The target was a transcriptional regulator from Gammaproteobacteria, or possibly one domain of it: MNCNPINWEDVPYTPSKYDDVTVPNGVVSIIVDQDVSILAAWRIYRGLSQYEVAEKLNTAQSTVSQWEASDRPQKRTREKLAALYNCTPEQLIP

The starting binder was a nanobody of 122 residues: QVQLQESGGGLVQAGGSLRLSCAASGNISSFYSVGWYRQAPGKEREFVASIYRGGLRLYADSVKGRFTISRDNAKNTVYLQMNSLKPEDTAVYYCAVRTRRRGSTGYRTAYWGQGTQVTVSS

The predicted pose of the binder on its target:
């Protein structure tokens, strides 16, 4: 494990209390059908564009795009989006 | 190059259980997600379950509460525990790896296994 390249993490799966977190079937369908991240799927599920999210969070559309491209969105980011999407930050962990 | 090999399929009575395995030739923990799909004769391939690097597990509505996906990184293997099987679960089950597209919020299925037959008799 000591030779992992940048942006790769070889993290063994360990069961946790969050393993039972579920997402609505509508979100699952968007992920599978549109081949997008969990963050993008929640936005689409709530009927929001990236511009609308950026406006509501007082940030740039490019920042929203960067969040949605991340393998490991920060907890603070997940908290802001969870409040906007009316879900929990745990439901936004990829 | 990654190769995926499914195993554990077979014939089982309704209400029974099977455990499918997907063994990979590459380091499966470095992929974005690994999932199971199934295809019954004359039907489109449909999503069953997936597990992501961060531990997120997704299930199709038709299998929630009955199927459990898990991963063993030491064995480079993903499992699908199928309980309370029904005749409508009869299908060829495929393992698939999804990888990140460069510079995108999207993912693509990069590798498919050969499939394993599951047959549930009434």
């Amino acid at each position: 494990m000591n030779c992992n390249p940048i942006n790769w993490e070889d993290v063994p799966y360990t069961p946790s209390k969050y393993d039972d977190v579920t997402v609505p079937n509508g979100v699952v369908s968007i992920i599978v059908d549109q081949d997008v991240s969990i963050l993008a799927a929640w936005r689409i599920y709530r009927g929001l564009s990236q511009y609308e999210v950026a406006e509501k969070l007082n940030t740039a559309q490019s920042t929203v795009s960067q969040w949605e491209a991340s393998d490991r969105p920060q907890k603070r980011t997940r908290e802001k989006l969870a409040a906007l999407y009316n879900c929990t930050p745990e439901q936004l962990i990829p | 190059q990654v190769q995926l090999q499914e195993s554990g399929g077979g014939l089982v009575q309704a209400g029974g259980s099977l455990r499918l395995s997907c063994a990979a030739s590459g380091n499966i923990s470095s992929f974005y997600s690994v999932g199971w799909y199934r295809q019954a004769p004359g039907k489109e391939r449909e999503f069953v379950a997936s597990i992501y690097r961060g531990g997120l597990r997704l299930y199709a509505d038709s299998v929630k509460g009955r199927f459990t996906i898990s991963r063993d990184n030491a064995k480079n293997t993903v499992y699908l525990q199928m309980n309370s099987l029904k005749p409508e679960d009869t299908a060829v089950y495929y393992c698939a790896v999804r990888t990140r597209r460069r510079g995108s919020t999207g993912y693509r299925t990069a590798y498919w296994g050969q499939g394993t037959q599951v047959t549930v008799s009434s």

The site on the target included a hydrophobic stretch (Tyr18, Val21, Val23, Val28, Ile38, Ile93 and the terminal Pro94), a loop from Asp35 to Ser37, and the segment from Glu68 to Arg72. Residues are numbered sequentially along each chain, not by an antibody scheme. Every structure and outcome described here was predicted by computation, not measured. Each candidate was built on the working design, the best so far, and compared with it. The starting nanobody had no reliably predicted binding position.

The first candidate, Tyr52→Leu with Gly54→Ser in the binder's CDR2 loop, came out ahead in the prediction. A defined complex emerged, with Leu52 against the target's Pro94. Ser54 rested on target Tyr18 and Ile93, hydrogen-bonding through its side chain to the Ile93 backbone and through its own backbone to Pro94. The pair plausibly anchored CDR2 at the end of the target chain, and this became the working design.

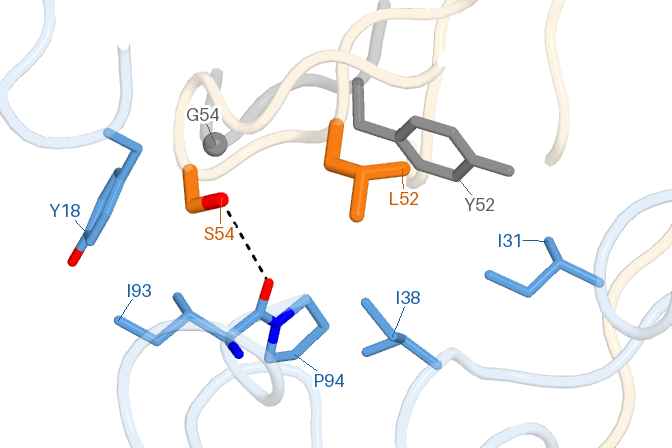
Tyr52→Leu and Gly54→Ser near target Tyr18, Ile93 and Pro94, with old side chains gray, new ones orange and target residues blue. Throughout, dashed lines are the polar contacts of just the one model drawn; the text counts only contacts that most of the models share.

Tyr59→Ile in CDR2 with Arg100→Trp in CDR3 was inferior by the score. Position 59 only grazed the target in either form. Arg100 had made a salt bridge to target Asp71 and a hydrogen bond to the Ala69 backbone, whereas tryptophan lay against Ser70, Asp71 and Pro94. The binder shifted, its Leu58 trading target Val23 for Ile31, and the new contacts apparently did not compensate.

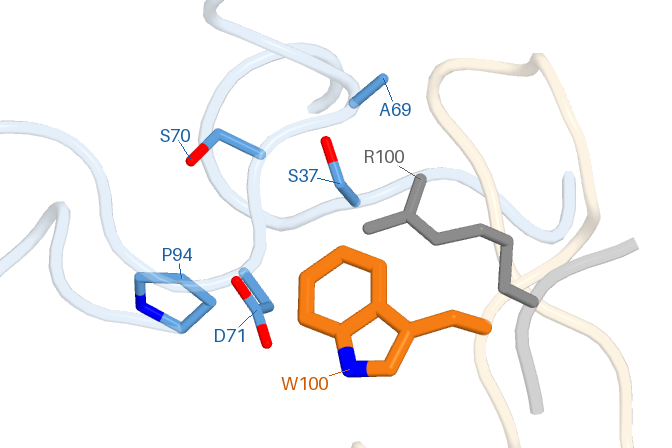
Arg100→Trp near target Ala69, Ser70, Asp71 and Pro94.

Arg53→Phe in CDR2 and Tyr107→Trp in CDR3 together came out far behind, leaving no dependable complex. Phenylalanine could not replace the salt bridge from Arg53 to target Asp71. Tyr107 had rested on target Val36 and made a backbone hydrogen bond with Asp35, an arrangement that a larger ring may have crowded.

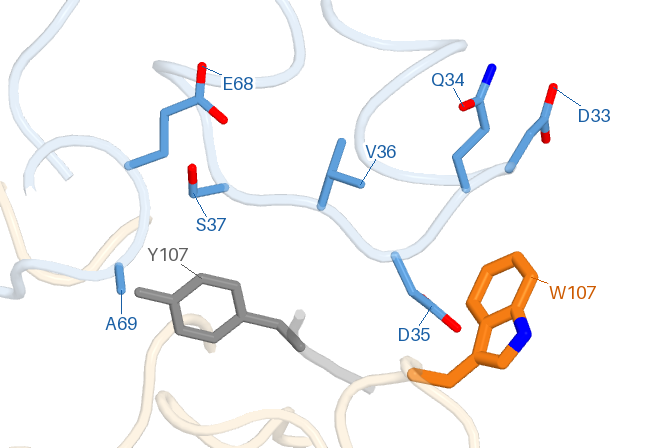
Tyr107→Trp laid onto the earlier design's pose, near target Asp35, Val36 and Ser37.

With Leu56→Met and Arg57→Gly, both in CDR2, the score was about level, and the working design was retained. Leu56 had touched target Val21 and Val23, while methionine reached Tyr18 and Val21. Glycine gave up the salt bridge to target Asp19, and binder Tyr32 lost contact with Pro94. The Asp19 bridge therefore seemed dispensable, unless methionine offset its loss.

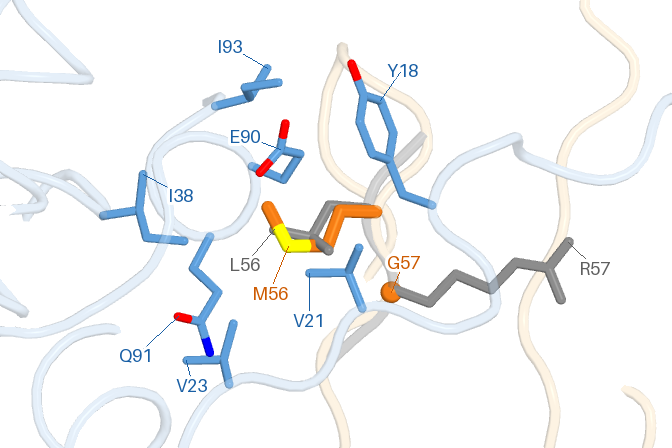
Leu56→Met and Arg57→Gly, with target Tyr18, Val21 and Val23.

The candidate combining Arg53→Ser, Leu56→Ile and, in CDR3, Arg108→Ser was inferior by the score. The binder moved, and Ile56 met target Val21 and Gln91 instead of Val21 and Val23. Ser108 gained hydrogen bonding to target Asp35, which the arginine had only brushed. Ser53, however, was too short and uncharged to replace the bridge to Asp71, a loss that may have outweighed the gain.

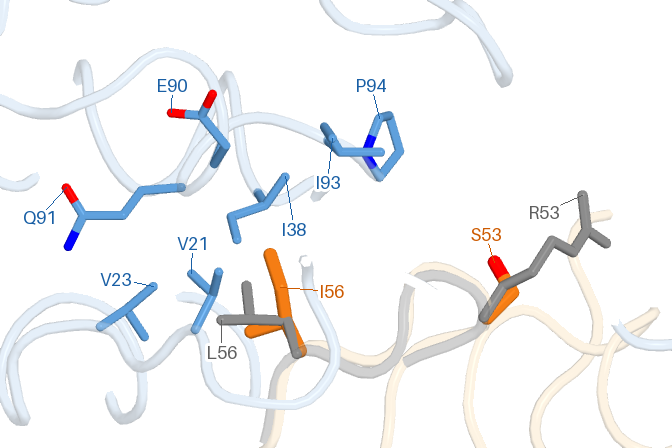
Leu56→Ile and Arg53→Ser, with the old binder laid onto the new pose, near target Val21, Val23, Gln91 and Pro94.

Ser54→Gly, Leu58→Asn and Thr109→Glu put the next candidate far behind, without a settled position on the target. Glycine removed the hydroxyl that bonded to target Ile93, and asparagine put a polar amide where Leu58 had covered Val23 and Val28. Glutamate also brought negative charge to a CDR3 position near target Asp35. Any of these could have contributed.

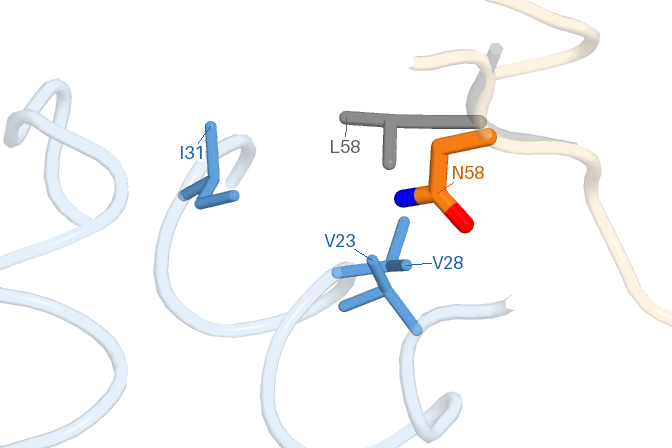
Leu58→Asn laid onto the earlier design's pose, near target Val23, Val28 and Ile31.

Tyr32→Trp in CDR1 with Arg53→Asp was far inferior, and no reliable complex was predicted. Tyr32 had lain against target Ser37 and Pro94 while hydrogen-bonding to the Ile38 backbone, a fit that the larger indole was unlikely to reproduce. Aspartate at 53 would have turned attraction to target Asp71 into repulsion.

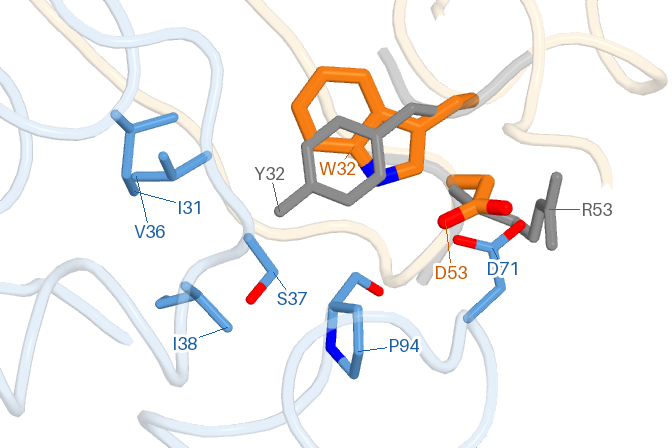
Tyr32→Trp and Arg53→Asp near target Ser37, Ile38, Asp71 and Pro94.

Gly55→Ser and Tyr59→Ile in CDR2, joined by Arg98→Leu in CDR3, came out far behind, with the binder's placement uncertain. Gly55 and Tyr59 had made only glancing contacts. The clearest loss was the salt bridge from Arg98 to target Asp35, although replacing a flexible glycine might also have strained CDR2.

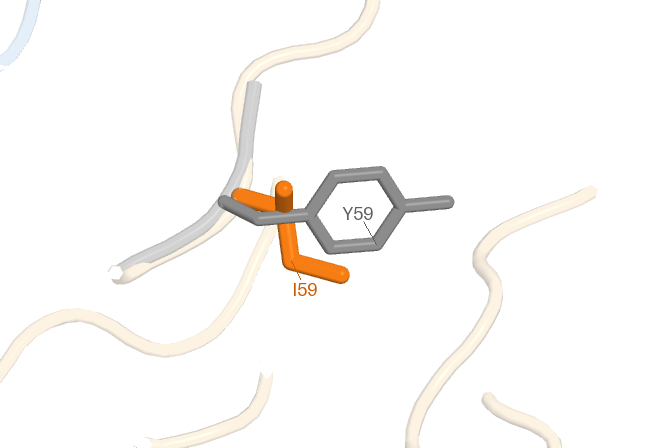
Tyr59→Ile laid onto the earlier design's pose, with no target residue close enough to be drawn.

The pair Arg57→Tyr and Arg108→Asn also proved far inferior and gave no convincing complex. Arg57 had paired with target Asp19, and Arg108 had skimmed Asp35. Since glycine had been tolerated at 57, the lost bridge alone was a poor explanation. Tyrosine's bulk or the combined loss of positive charge might have mattered, but the contacts did not settle it.

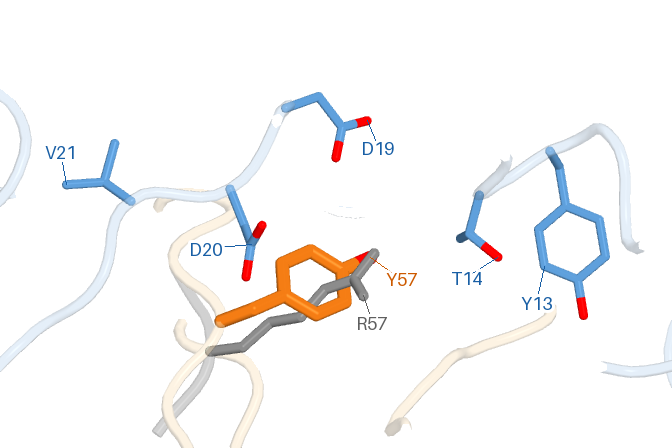
Arg57→Tyr near target Tyr13, Asp19 and Asp20.

When Leu58→Tyr was combined with Tyr107→Phe, the candidate fell far behind and could not be placed with confidence. Phenylalanine removed only a hydroxyl from a residue whose hydrogen bond to target Asp35 came from its backbone. The more suspect change was tyrosine at 58, which may have been too large for the surface of target Val23 and Val28.

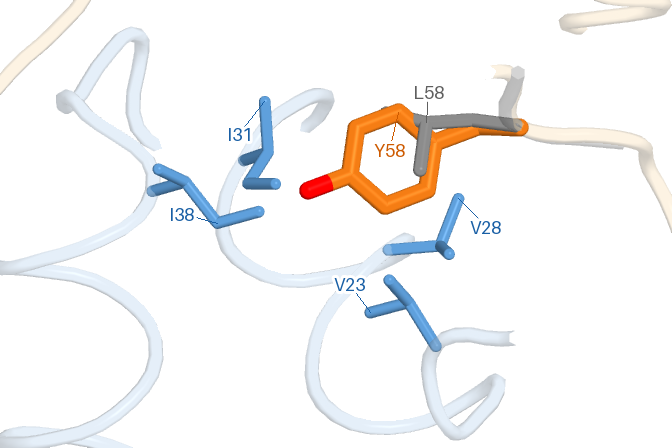
Leu58→Tyr laid onto the earlier design's pose, near target Val23, Val28 and Ile31.

Leu58→Met with Arg100→Lys was inferior by the score, and the complex was again ill defined. Both changes were conservative. Methionine, however, lacked the branched shape that leucine had presented to target Val23 and Val28, and lysine might not have reached both Asp71 and the Ala69 backbone as arginine had.

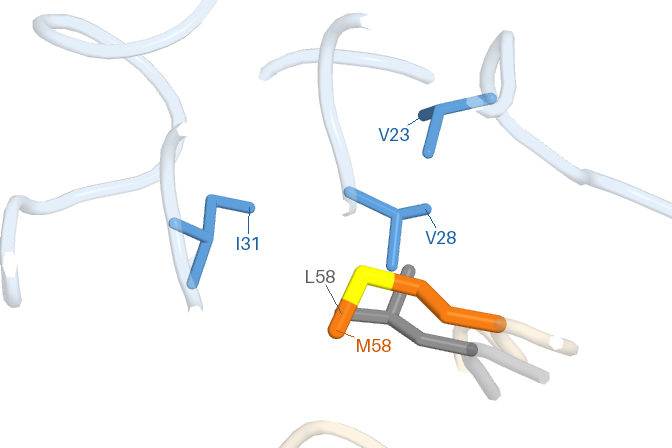
Leu58→Met near target Val23, Val28 and Ile31.

Thr105→Ala with Tyr107→Leu, both in CDR3, came out far ahead. Thr105 had rested on target Ser65 and Ala69, whereas alanine sat against Glu68 and formed a backbone hydrogen bond with Ser37. Leu107 kept the backbone bond to target Asp35 and extended its packing from Val36 to Asp35 and Ser37. The smaller side chains probably let the two backbones lie together more closely. Both changes entered the working design.

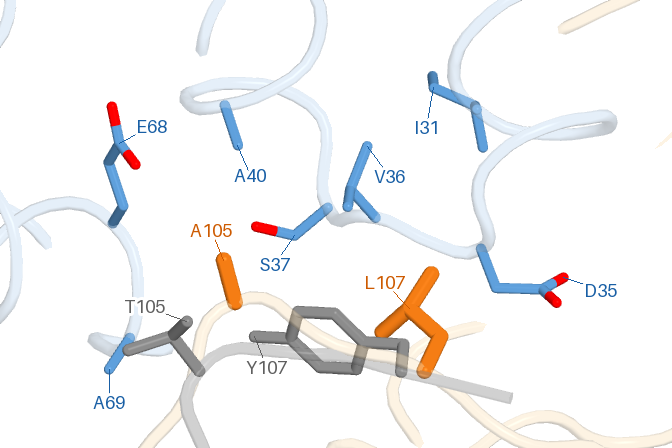
Thr105→Ala and Tyr107→Leu near target Asp35, Val36, Ser37 and Glu68.

A candidate carrying Leu56→Tyr, Arg100→Tyr and Gly103→Gln was far inferior to this new working design and had no dependable position. Leu56 now nestled among target Tyr18, Val21 and Val23, where a ring may not have fitted. Tyrosine at 100 gave up the charge pairing with Asp71, and glutamine added bulk to CDR3 where glycine had just reached Ala69.

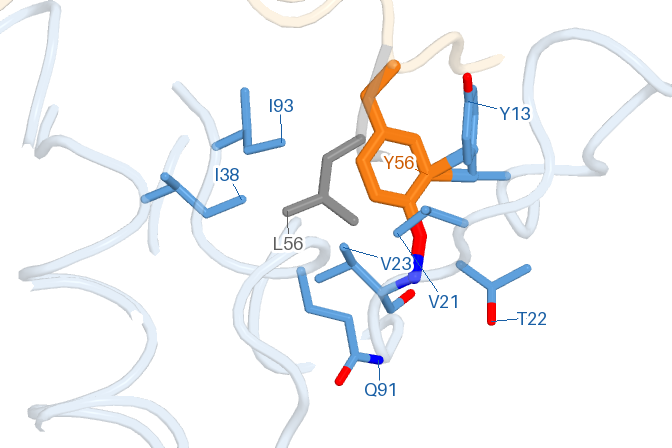
Leu56→Tyr near target Val21, Val23 and Ile93.

Arg98→Tyr with Gly103→Leu came out far behind, with no clear docking arrangement. As with leucine earlier, a neutral residue at 98 removed the bridge to target Asp35. The loss of Gly103 may also have restricted the bend of CDR3 near target Ala69.

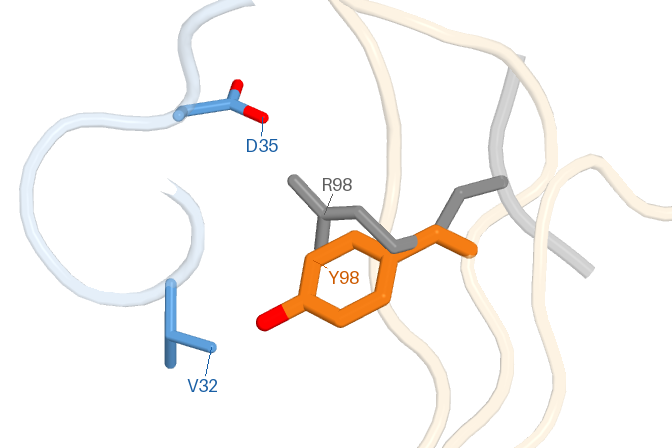
Arg98→Tyr near target Val32 and Asp35.

The changes Leu52→Ala, Leu58→Arg and Arg100→Ile were together far inferior, and the complex lost its definition. Alanine was probably too small to cover target Ile38 and Pro94 as Leu52 had, and arginine brought a charge to the nonpolar Val23 and Val28. Isoleucine could make none of Arg100's polar bonds, though its share in the result was unclear.

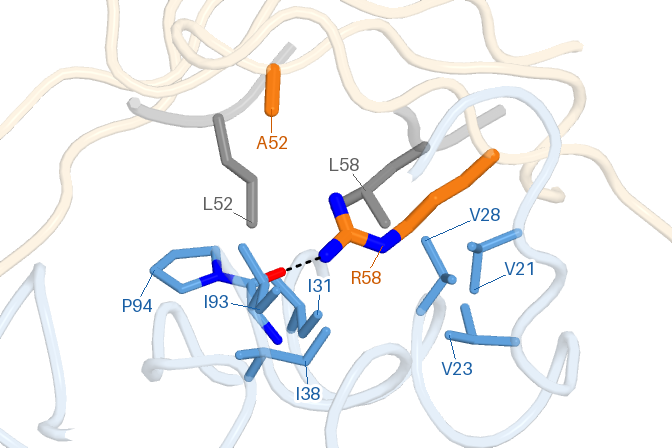
Leu52→Ala and Leu58→Arg near target Val23, Val28, Ile38 and Pro94.

Tyr32→Phe with Leu52→Ala likewise finished far behind, lacking a trustworthy complex. Phenylalanine kept the ring but not the hydroxyl that could bond to the backbone of target Ile38, and alanine withdrew packing from Ile38 and Pro94. Both changes presumably weakened the same small patch.

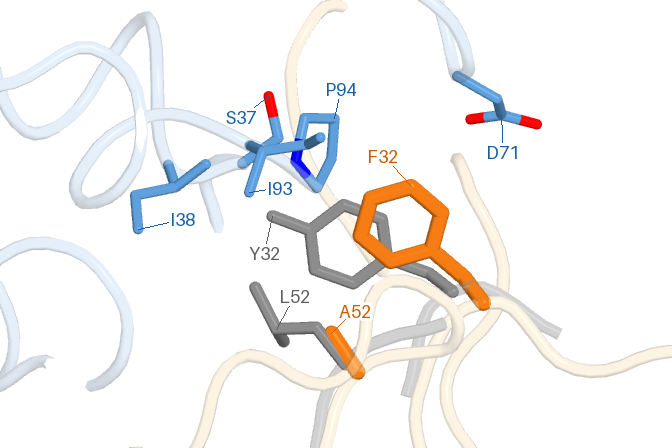
Tyr32→Phe and Leu52→Ala laid onto the earlier design's pose, near target Ser37, Ile38 and Pro94.

Arg57→Lys, Arg100→Leu and Gly106→Thr gave a candidate that was superior by the score. Lys57 preserved the bridge to target Asp19, and Thr106 in CDR3 only brushed Asp35. Leu100 packed against target Ser70 and Asp71, giving up arginine's salt bridge and hydrogen bonds, which were evidently not essential. Binder Tyr32 gained contact with Asp71, and Leu56 with Ile93. Meanwhile binder Ser54 left target Tyr18, and framework Arg19 and Ser70 left target Val11 and Tyr13. The advantage may have come from this reseating, but no single change could be credited. All three were carried forward.

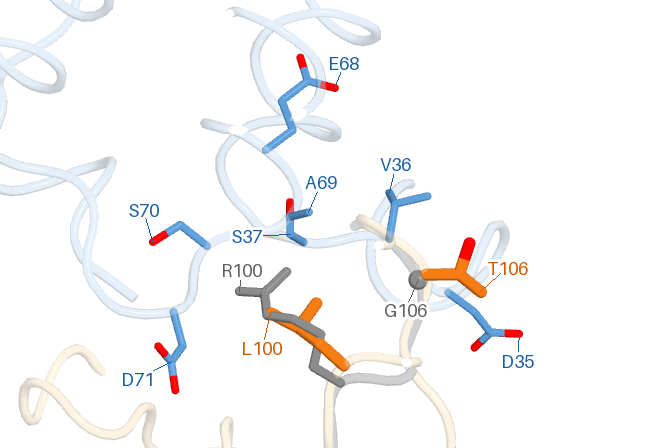
Arg100→Leu and Gly106→Thr near target Asp35, Val36, Ser70 and Asp71.

Tyr32→Met with Ser104→Asp in CDR3 came out far behind. Methionine still touched target Asp71 and Pro94 but lost Ser37 and the hydrogen bond to Ile38, while position 104 remained marginal beside Ala69. The binder shifted, separating its Phe47, Leu52 and Leu56 from target Val28, Ile38 and Ile93, respectively. This suggested that Tyr32 helped hold the wider interface in place.

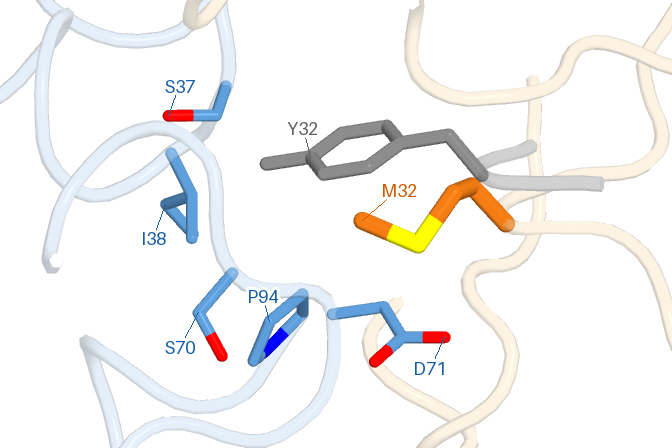
Tyr32→Met near target Ser37, Ile38, Asp71 and Pro94.

Tyr32→His with Leu56→Phe was far inferior by the score. The shorter histidine scarcely reached target Ile38 and Pro94 and made no hydrogen bond. Phe56 kept target Val21 and Val23 but exchanged Tyr18 and Ile93 for Thr22 and Ile38. In the displaced complex, binder Phe47 and Leu52 lost packing and Ser54 lost its bond to Ile93, consistent with a poorer fit at either changed position.

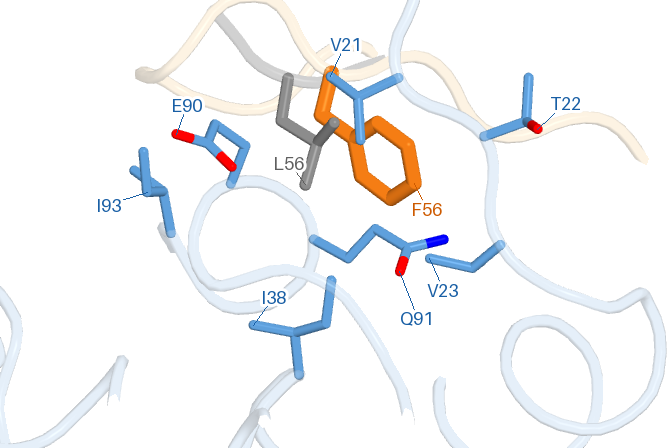
Leu56→Phe near target Val21, Thr22, Val23, Ile38 and Ile93.

The best design overall thus carried Tyr52→Leu, Gly54→Ser, Arg57→Lys, Arg100→Leu, Thr105→Ala, Gly106→Thr and Tyr107→Leu. It was far superior to the start by the score and had a confidently predicted interface. Its sequence was: QVQLQESGGGLVQAGGSLRLSCAASGNISSFYSVGWYRQAPGKEREFVASILRSGLKLYADSVKGRFTISRDNAKNTVYLQMNSLKPEDTAVYYCAVRTLRRGSATLRTAYWGQGTQVTVSS

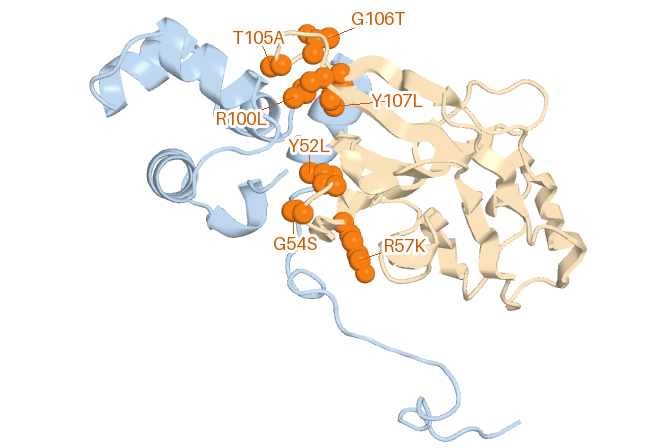
The whole final complex, with the target pale blue, the binder pale orange and side chains that differ from the start as orange spheres.

Because the changes always came in groups, the lessons for individual positions remained inferences. The predictions favored medium-sized aliphatic side chains on the target's hydrophobic stretch: binder Leu52 on Ile38 and Pro94, Leu56 among Tyr18, Val21, Val23 and Ile93, and Leu58 on Val23 and Val28. Framework Phe47 extended this cover to Val28 and Val32. They also favored hydroxyls able to reach the target backbone, from Tyr32 to Ile38 and from Ser54 to Ile93. In CDR3, compact Ala105 and Leu107 accompanied backbone pairing with target Ser37 and Asp35.

Positive charge was favored at binder Arg53, opposite Asp71 despite the nearby target Arg72, and at Arg98, opposite Asp35. The bridge from Lys57 to Asp19 appeared less important, and position 100 could do without a charge when it held leucine. Framework Asp61 and Lys64, never varied, added hydrogen bonds to target Asn25.

The predictions disfavored candidates that replaced the binder's Tyr32, Arg53, Leu58 or Arg98, shrank Leu52 to alanine, enlarged Gly103, or placed aromatic rings at 56 or 100. Overall, they favored closely fitted leucines and hydrogen bonds to the target backbone, flanked by positive charges facing the target's aspartates.